# Side chains at the interface between a minibinder and YneQ

The surface of YneQ covered by this 75-residue helical minibinder combines strand residues, flanking loops and helical segments, with aromatic and aliphatic side chains lying among charged ones.

The target sequence: MAFGIKRDELKHWKKEVEAGNIAFLTHYWADDRFPQMNTVTKVGCRDVDKLKQWGKKHGLKPKWIHEDEKYPHFDLIGSFEEDILKAEGKLDQLRRFKSVEK

The starting binder: SPPPSAAELAQMKEMKAMFMRIAREKIRESGSKHPKKFEAEVLRALNAVPASSVQEALQDMFIILQELKRKLAAQ

Predicted starting complex, target first:
């Protein structure tokens, strides 16, 4: 079901982050008061300096990094999420969740 | 980057009110023994969000909400 798939996706994301890769995980976040923001994308890397430099390339502020000792990451929403997923060739991640939402 | 328009500033005020409402709901649902403390902390953080672009303000406010959720889960 949806949670089983999401747990496997989270496990894979954590392994990629631990490996020092820039890893993307899109998941639901919904509030009817923000109909254009149905998802959030975690972008993580255990190497915080690598994550910061990657983020600056995309116009992200280093202070937006959630400082987790194991899984430092950005939580991207709105146009930052869409624009960055497009730039990284990962826009299909977003369309999957938006289609399921409707 | 250009300064926000009057329409964007109004949108940011609405967003702040919405995030504060969501925060109060999360605090209430958590059953916290210190609801006013968390509410004051969130309000202070939301009021400190710069009058930047709508999308940058949205990122700042979302992070404030995620931090609240983490603190509530830790109590």
């Amino acid at each position: 079901m949806a949670f089983g798939i999401k747990r496997d996706e989270l496990k894979h994301w954590k392994k990629e982050v631990e490996a020092g890769n820039i890893a993307f995980l899109t998941h639901y976040w919904a509030d009817d008061r923000f109909p254009q923001m149905n998802t959030v994308t975690k972008v993580g890397c255990r190497d915080v300096d690598k994550l910061k430099q990657w983020g600056k390339k995309h116009g992200l502020k280093p202070k937006w990094i959630h400082e987790d000792e194991k899984y430092p990451h950005f939580d991207l929403i709105g146009s930052f999420e869409e624009d960055i997923l497009k730039a990284e060739g990962k826009l299909d991640q977003l369309r999957r969740f938006k289609s399921v939402e409707k | 980057s250009p300064p926000p328009s009057a329409a964007e500033l109004a949108q940011m005020k609405e967003m702040k009110a919405m995030f504060m409402r969501i925060a109060r709901e999360k605090i209430r649902e958590s059953g916290s023994k210190h609801p006013k403390k968390f509410e004051a902390e969130v309000l202070r953080a939301l009021n400190a969000v710069p009058a930047s672009s709508v999308q940058e303000a949205l990122q700042d406010m979302f992070i404030i909400l995620q931090e609240l959720k983490r603190k509530l889960a830790a109590q």

All structures and effects on binding described here were computed predictions, and none was measured.

Helix 1 of the binder laid M18, F19, I22 and E25 against the target loop carrying R33 and F34. Helix 3 covered the rest of the site. Its L58 and F62 packed around target I77, its E56, Q59, D60 and I63 gathered around target W64, and its Q55 and R70 reached target S79 and H66, respectively. Each variant was built on and compared with the current lead, meaning the best design up to that point.

## The R33 loop and the face of helix 3

Bearing the M18D/R21Q/E25D mutations, the binder was predicted to bind with about the same strength. On helix 1, D18 still packed against target R33 and F34, Q21 only grazed R33, as the arginine had, and D25 kept the salt bridge to it. Shorter acidic side chains seemed acceptable beside this positively charged residue, but they offered no advantage and were not kept.

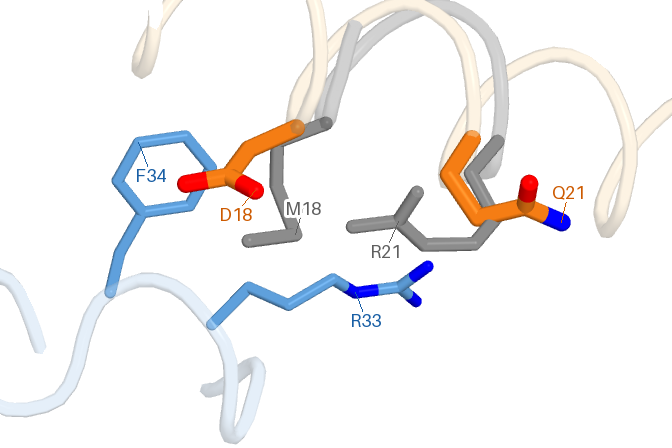
M18D and R21Q beside target R33 and F34, with old side chains in gray, new ones in orange and target residues in blue. Throughout, dashed lines are the polar contacts of just the one model drawn; the discussion ignores those that don't recur across predictions.

Put simply, F19R/Q59Y/F62I made the modelled binder stick far less tightly. In the current lead, F19 lay against target F34, Q59 packed against target W64 and F80, and F62 touched target W29, V40, D75 and I77. The variant could not be placed reliably on the target. A new charge, extra bulk or a lost ring could each have disturbed this packing, and their effects could not be separated.

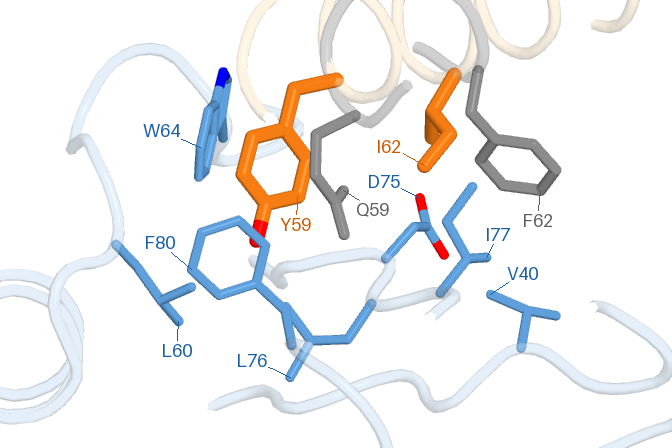
Q59Y and F62I superimposed on the current lead's pose, near target V40, W64, D75, I77 and F80.

In silico, the I22W variant's affinity declined relative to the current lead. Tryptophan packed against target R33 as isoleucine had, but binder M18 lost target R33, binder F19 lost target F34, and the distant binder R70 lost target H66. The large indole ring probably shifted how the binder sat, a reminder that a mutation can keep its own contact while costing others.

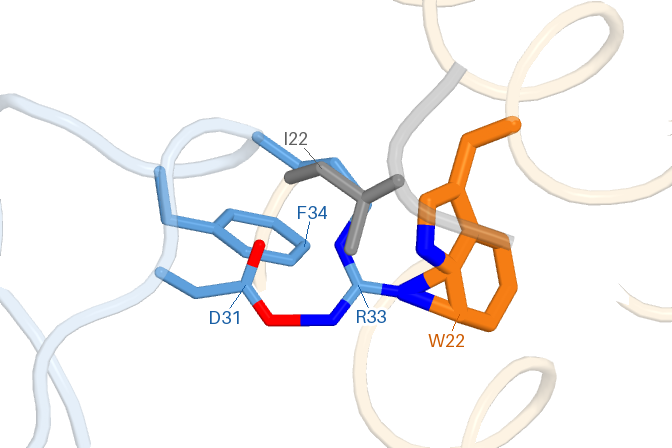
I22W beside target D31, R33 and F34.

After I22Q/E56L/R70L, the binder showed a large predicted loss in affinity. Its position on the target became uncertain, so only the old contacts offered clues. Binder E56 had formed a salt bridge with target K61, which leucine cannot do, while binder I22 and R70 had rested on target R33 and H66. The missing charge pair was one plausible cause among these changes.

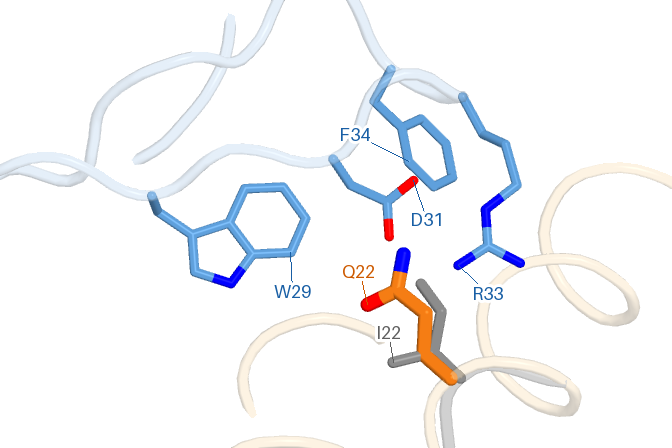
I22Q overlaid on the current lead's pose, with target W29, D31, R33 and F34.

M18K/Q59K/R70N was a large loss for predicted binding and left no dependable pose. Binder M18 had touched target R33, where a lysine might be repelled. Binder Q59 had lain against target W64 and F80 while hydrogen bonding to the backbone of D75 and I77, a sheltered setting that may suit a charge poorly. R70N also replaced the side chain resting on target H66, so no single mutation could be blamed.

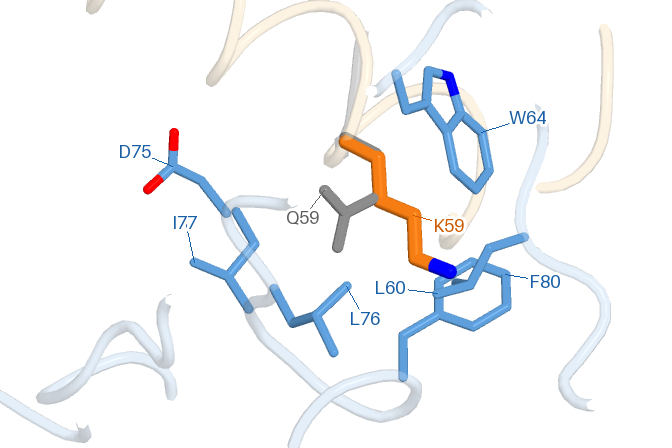
Q59K placed on the current lead's pose, among target W64, D75, I77 and F80.

## Along helix 3, from target H66 to S79

With the E67K mutation, the binder was expected to bind with essentially unchanged strength. The glutamate had only brushed target H66, and the lysine made no consistent contact. Tolerance of a full charge reversal suggested that this position contributed little. The starting design remained the current lead.

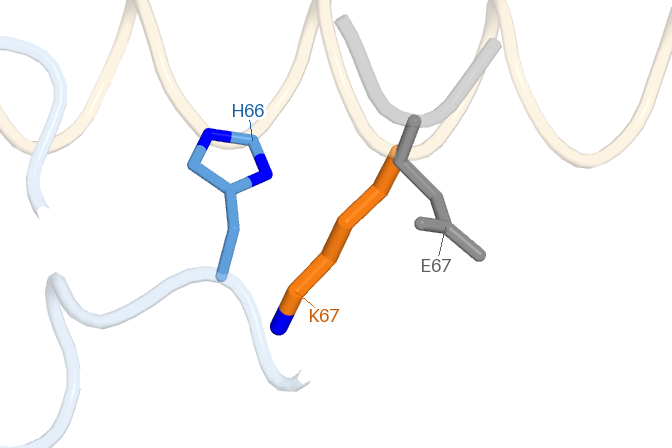
E67K near target H66.

Q55L/F62I/R70K made the binder stick far less tightly in the prediction, with no trustworthy placement. Leucine could not reproduce the hydrogen bonds from binder Q55 to the side chain and backbone of target S79. Isoleucine offered less surface than the F62 ring for covering target W29, V40 and I77. F62I had now appeared in two poor variants, though always accompanied, here also by the milder exchange of arginine for lysine near target H66.

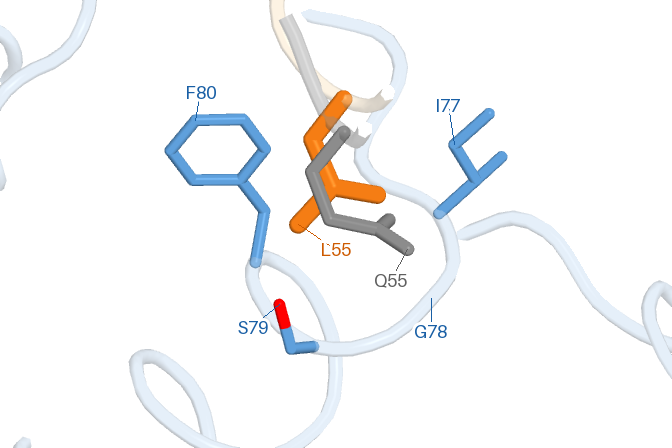
Q55L beside target I77, G78, S79 and F80.

The computed affinity of the F19K/L58F variant fell far below that of the current lead, and its binding geometry was unresolved. Binder L58 had fitted against target M37 and I77, where a rigid ring may have been too large. Equally, F19K replaced the aromatic partner of target F34 with a charged chain. Either mutation could have accounted for the loss.

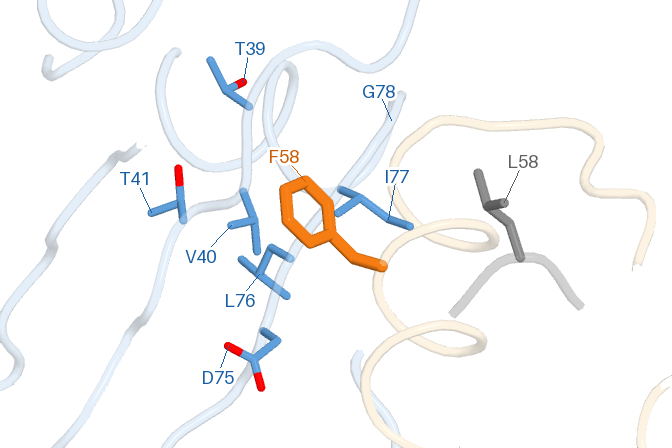
L58F superimposed on the current lead's pose, near target V40, D75, L76 and I77.

After Q55W/Q59I/I63W, the binder showed a steep drop in modelled affinity and had no well-defined pose. The original residues had followed the target surface from S79 and F80 across to W64. Two bulky indoles and a β-branched isoleucine may have crowded this stretch, and the hydrogen bonds of both glutamines were given up as well. The share of each mutation remained unknown.

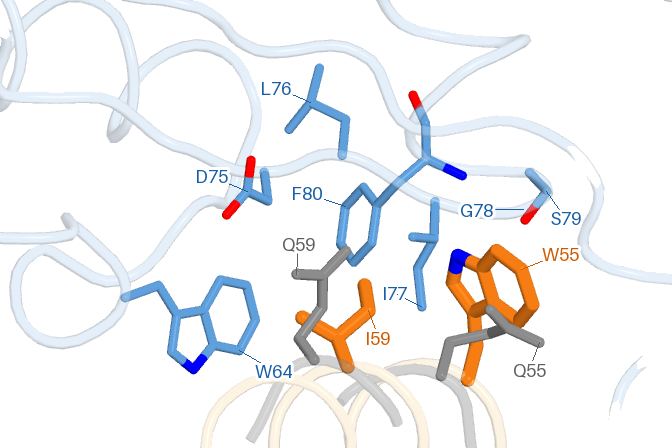
Q55W and Q59I with target W64, I77, S79 and F80.

## The loop edge and the strand patch

M18A/R21E/E67K was a gain for predicted binding, and all three mutations entered the current lead. Binder A18 kept the packing against target R33 and F34, E21 only skimmed R33, and K67 had no stable partner. The contacts did not explain the gain, especially as binder E25 now lay near the like-charged target D31. Replacing a positive charge with a negative one near target R33 may have helped, but R21E was not tested alone.

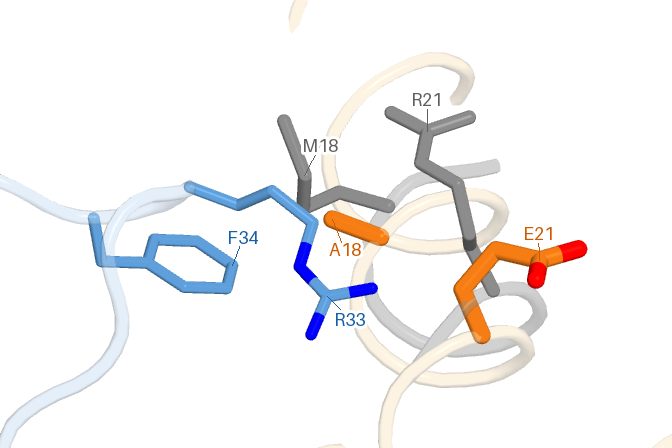
M18A and R21E beside target R33 and F34.

Bearing A18D/F62E, the binder was predicted to bind far less strongly. Binder D18 lost steady contact with the target loop. Binder E62 gained a hydrogen bond to target H66, but gave up W29, V40 and I77 and brought its negative charge close to target D75. Binder L58 also lost target M37. Since aspartate at position 18 had been tolerated in an earlier combination, the likelier cause was a carboxylate on the largely hydrophobic strand patch.

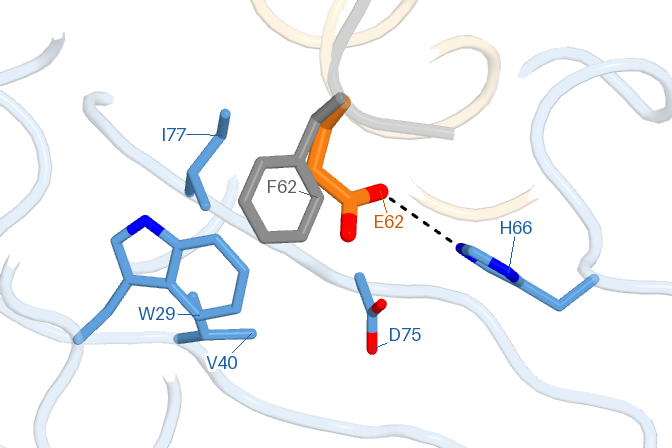
F62E among target W29, V40, H66, D75 and I77.

## Around target W64 and the H66 loop

Put simply, Q59M/R70K made the modelled binder stick more tightly, and this variant became the current lead. Binder M59 kept the packing against target W64 and F80 without glutamine's hydrogen bonds to the target backbone, although binder Q55 and E56 lost touch with F80. At binder position 70, packing on target H66 and a salt bridge to D68 gave way to a hydrogen bond with the backbone of target E67.

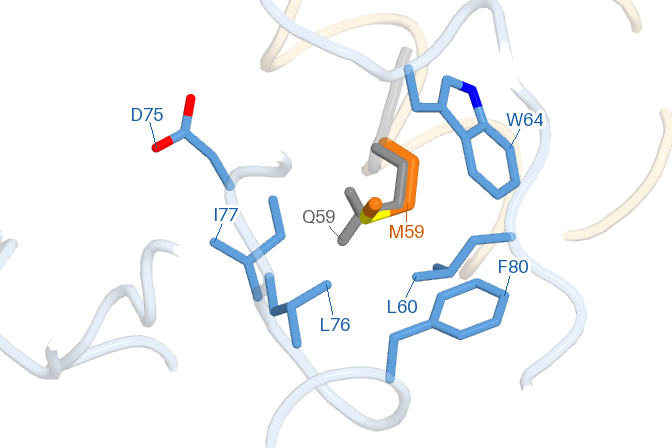
Q59M among target W64, D75, L76, I77 and F80.

In silico, the K70R variant's affinity was on par with the current lead, so K70 stayed. The restored arginine regained target H66 and kept the hydrogen bond to the backbone of target E67. This reversal pointed to Q59M as the source of the preceding gain. A flexible, unbranched, nonpolar chain apparently suited the aromatic surroundings better than glutamine, whose hydrogen bonds may not have repaid the cost of shedding water.

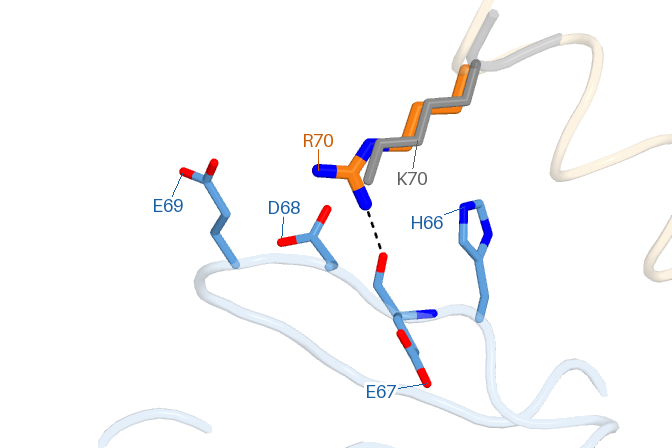
K70R beside target H66, E67, D68 and E69.

After I63F, the binder showed a predicted gain in affinity, and the mutation was carried forward. Isoleucine had packed against target W64 and I65, whereas phenylalanine spanned target K63, W64 and H66. Binder Q55 and E56 regained target F80 and binder M59 reached target L76, although binder F62 lost target M37. The flat ring probably covered this surface more fully and helped settle the helix.

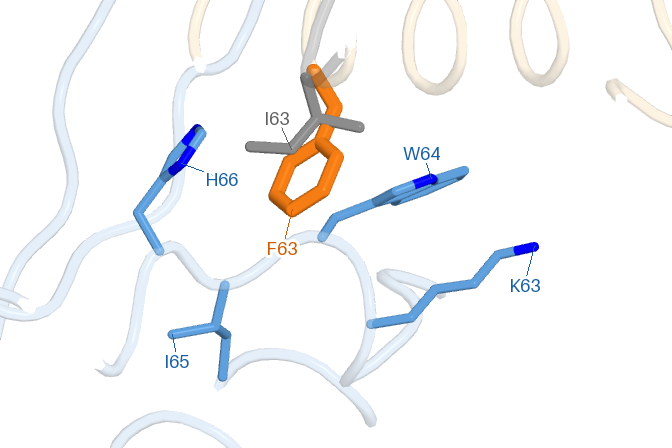
Binder mutation I63F against target K63, W64, I65 and H66.

K70Y was binding-neutral in the prediction and was not kept. In the current lead, the lysine now formed a salt bridge with target E69, while tyrosine found no lasting contact. Binder Q66 gained a hydrogen bond to target D75, and binder F63 lost target K63. These changes may have balanced, or the salt bridge at the rim may simply have been worth little.

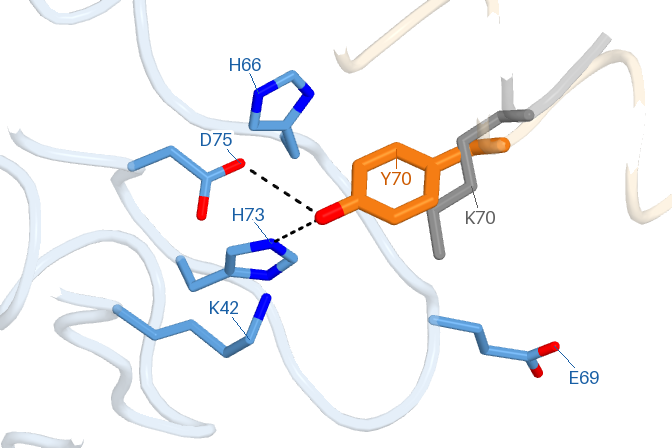
K70Y with target K42, H66, E69, H73 and D75.

## From target I77 to the D31 loop

Bearing L58D/Q66E, the binder was expected to bind less strongly, and the current lead stood. Binder D58 still touched target I77 but no longer M37, and binder Q55 lost its hydrogen bond to the backbone of target S79. Binder position 66, previously in only glancing contact, now held a negative charge near target D75. Poorer hydrophobic packing and charge repulsion could both have contributed.

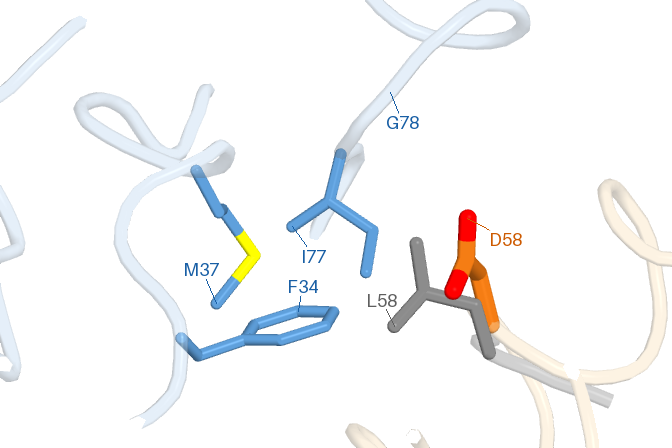
L58D near target F34, M37, I77 and G78.

I22M left the modelled binder sticking about as tightly as before and was not adopted. Methionine packed against target D31 and F34, just as isoleucine did in the current lead. Alongside the earlier tryptophan result, this suggested room for a medium-sized hydrophobic chain but not for a much larger one.

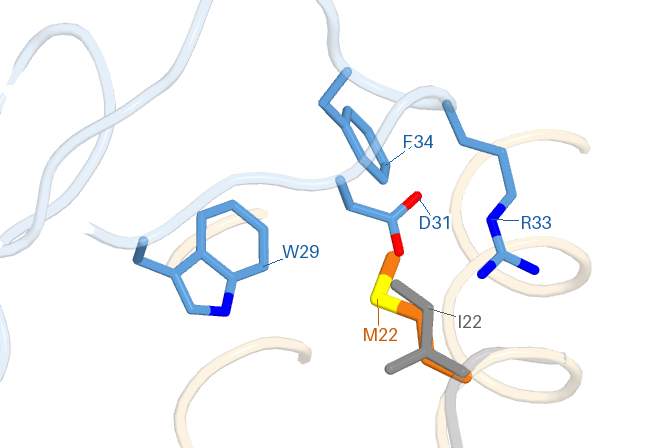
I22M beside target W29, D31, R33 and F34.

## The interface as a whole

The best design overall carried M18A/R21E/Q59M/I63F/E67K/R70K. Its predicted binding was far better than that of the starting design, and its interface was modelled with confidence.

Its sequence: SPPPSAAELAQMKEMKAAFMEIAREKIRESGSKHPKKFEAEVLRALNAVPASSVQEALMDMFFILQKLKKKLAAQ

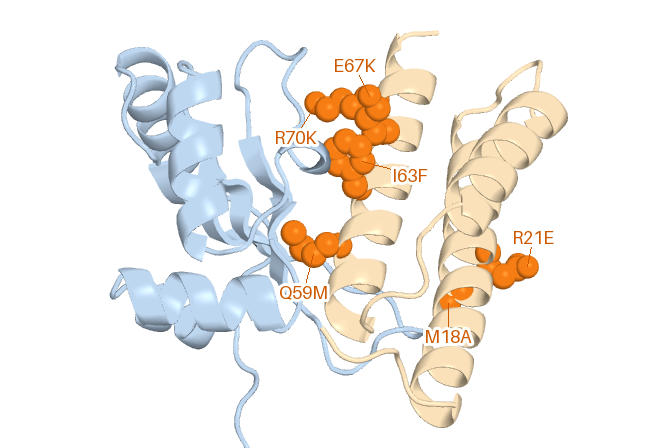
The final complex, with the target in pale blue, the binder in pale orange and the side chains that differ from the start as orange spheres.

The predictions favored a hydrophobic face on helix 3, laid across target W64, F80 and the strand patch around I77. The clearest evidence supported methionine at binder position 59 and phenylalanine at 63. They also favored keeping binder L58 and F62 for packing, Q55 for hydrogen bonds to target S79, and E56 for the salt bridge to target K61, though these were only changed in combinations. Binder D60 contacted target K63 and W64 but was never varied.

On helix 1, the favored arrangement had F19 against target F34, isoleucine or methionine at binder position 22, and A18 with acidic residues at 21 and 25 near target R33. Binder positions 67 and 70 tolerated the single mutations tried. The predictions argued against tryptophan at 22 and, less directly, against charges at 19, 58, 59 or 62, a ring at 58, an aromatic or β-branched chain at 59, a smaller chain at 62, and acidic side chains close to target D75.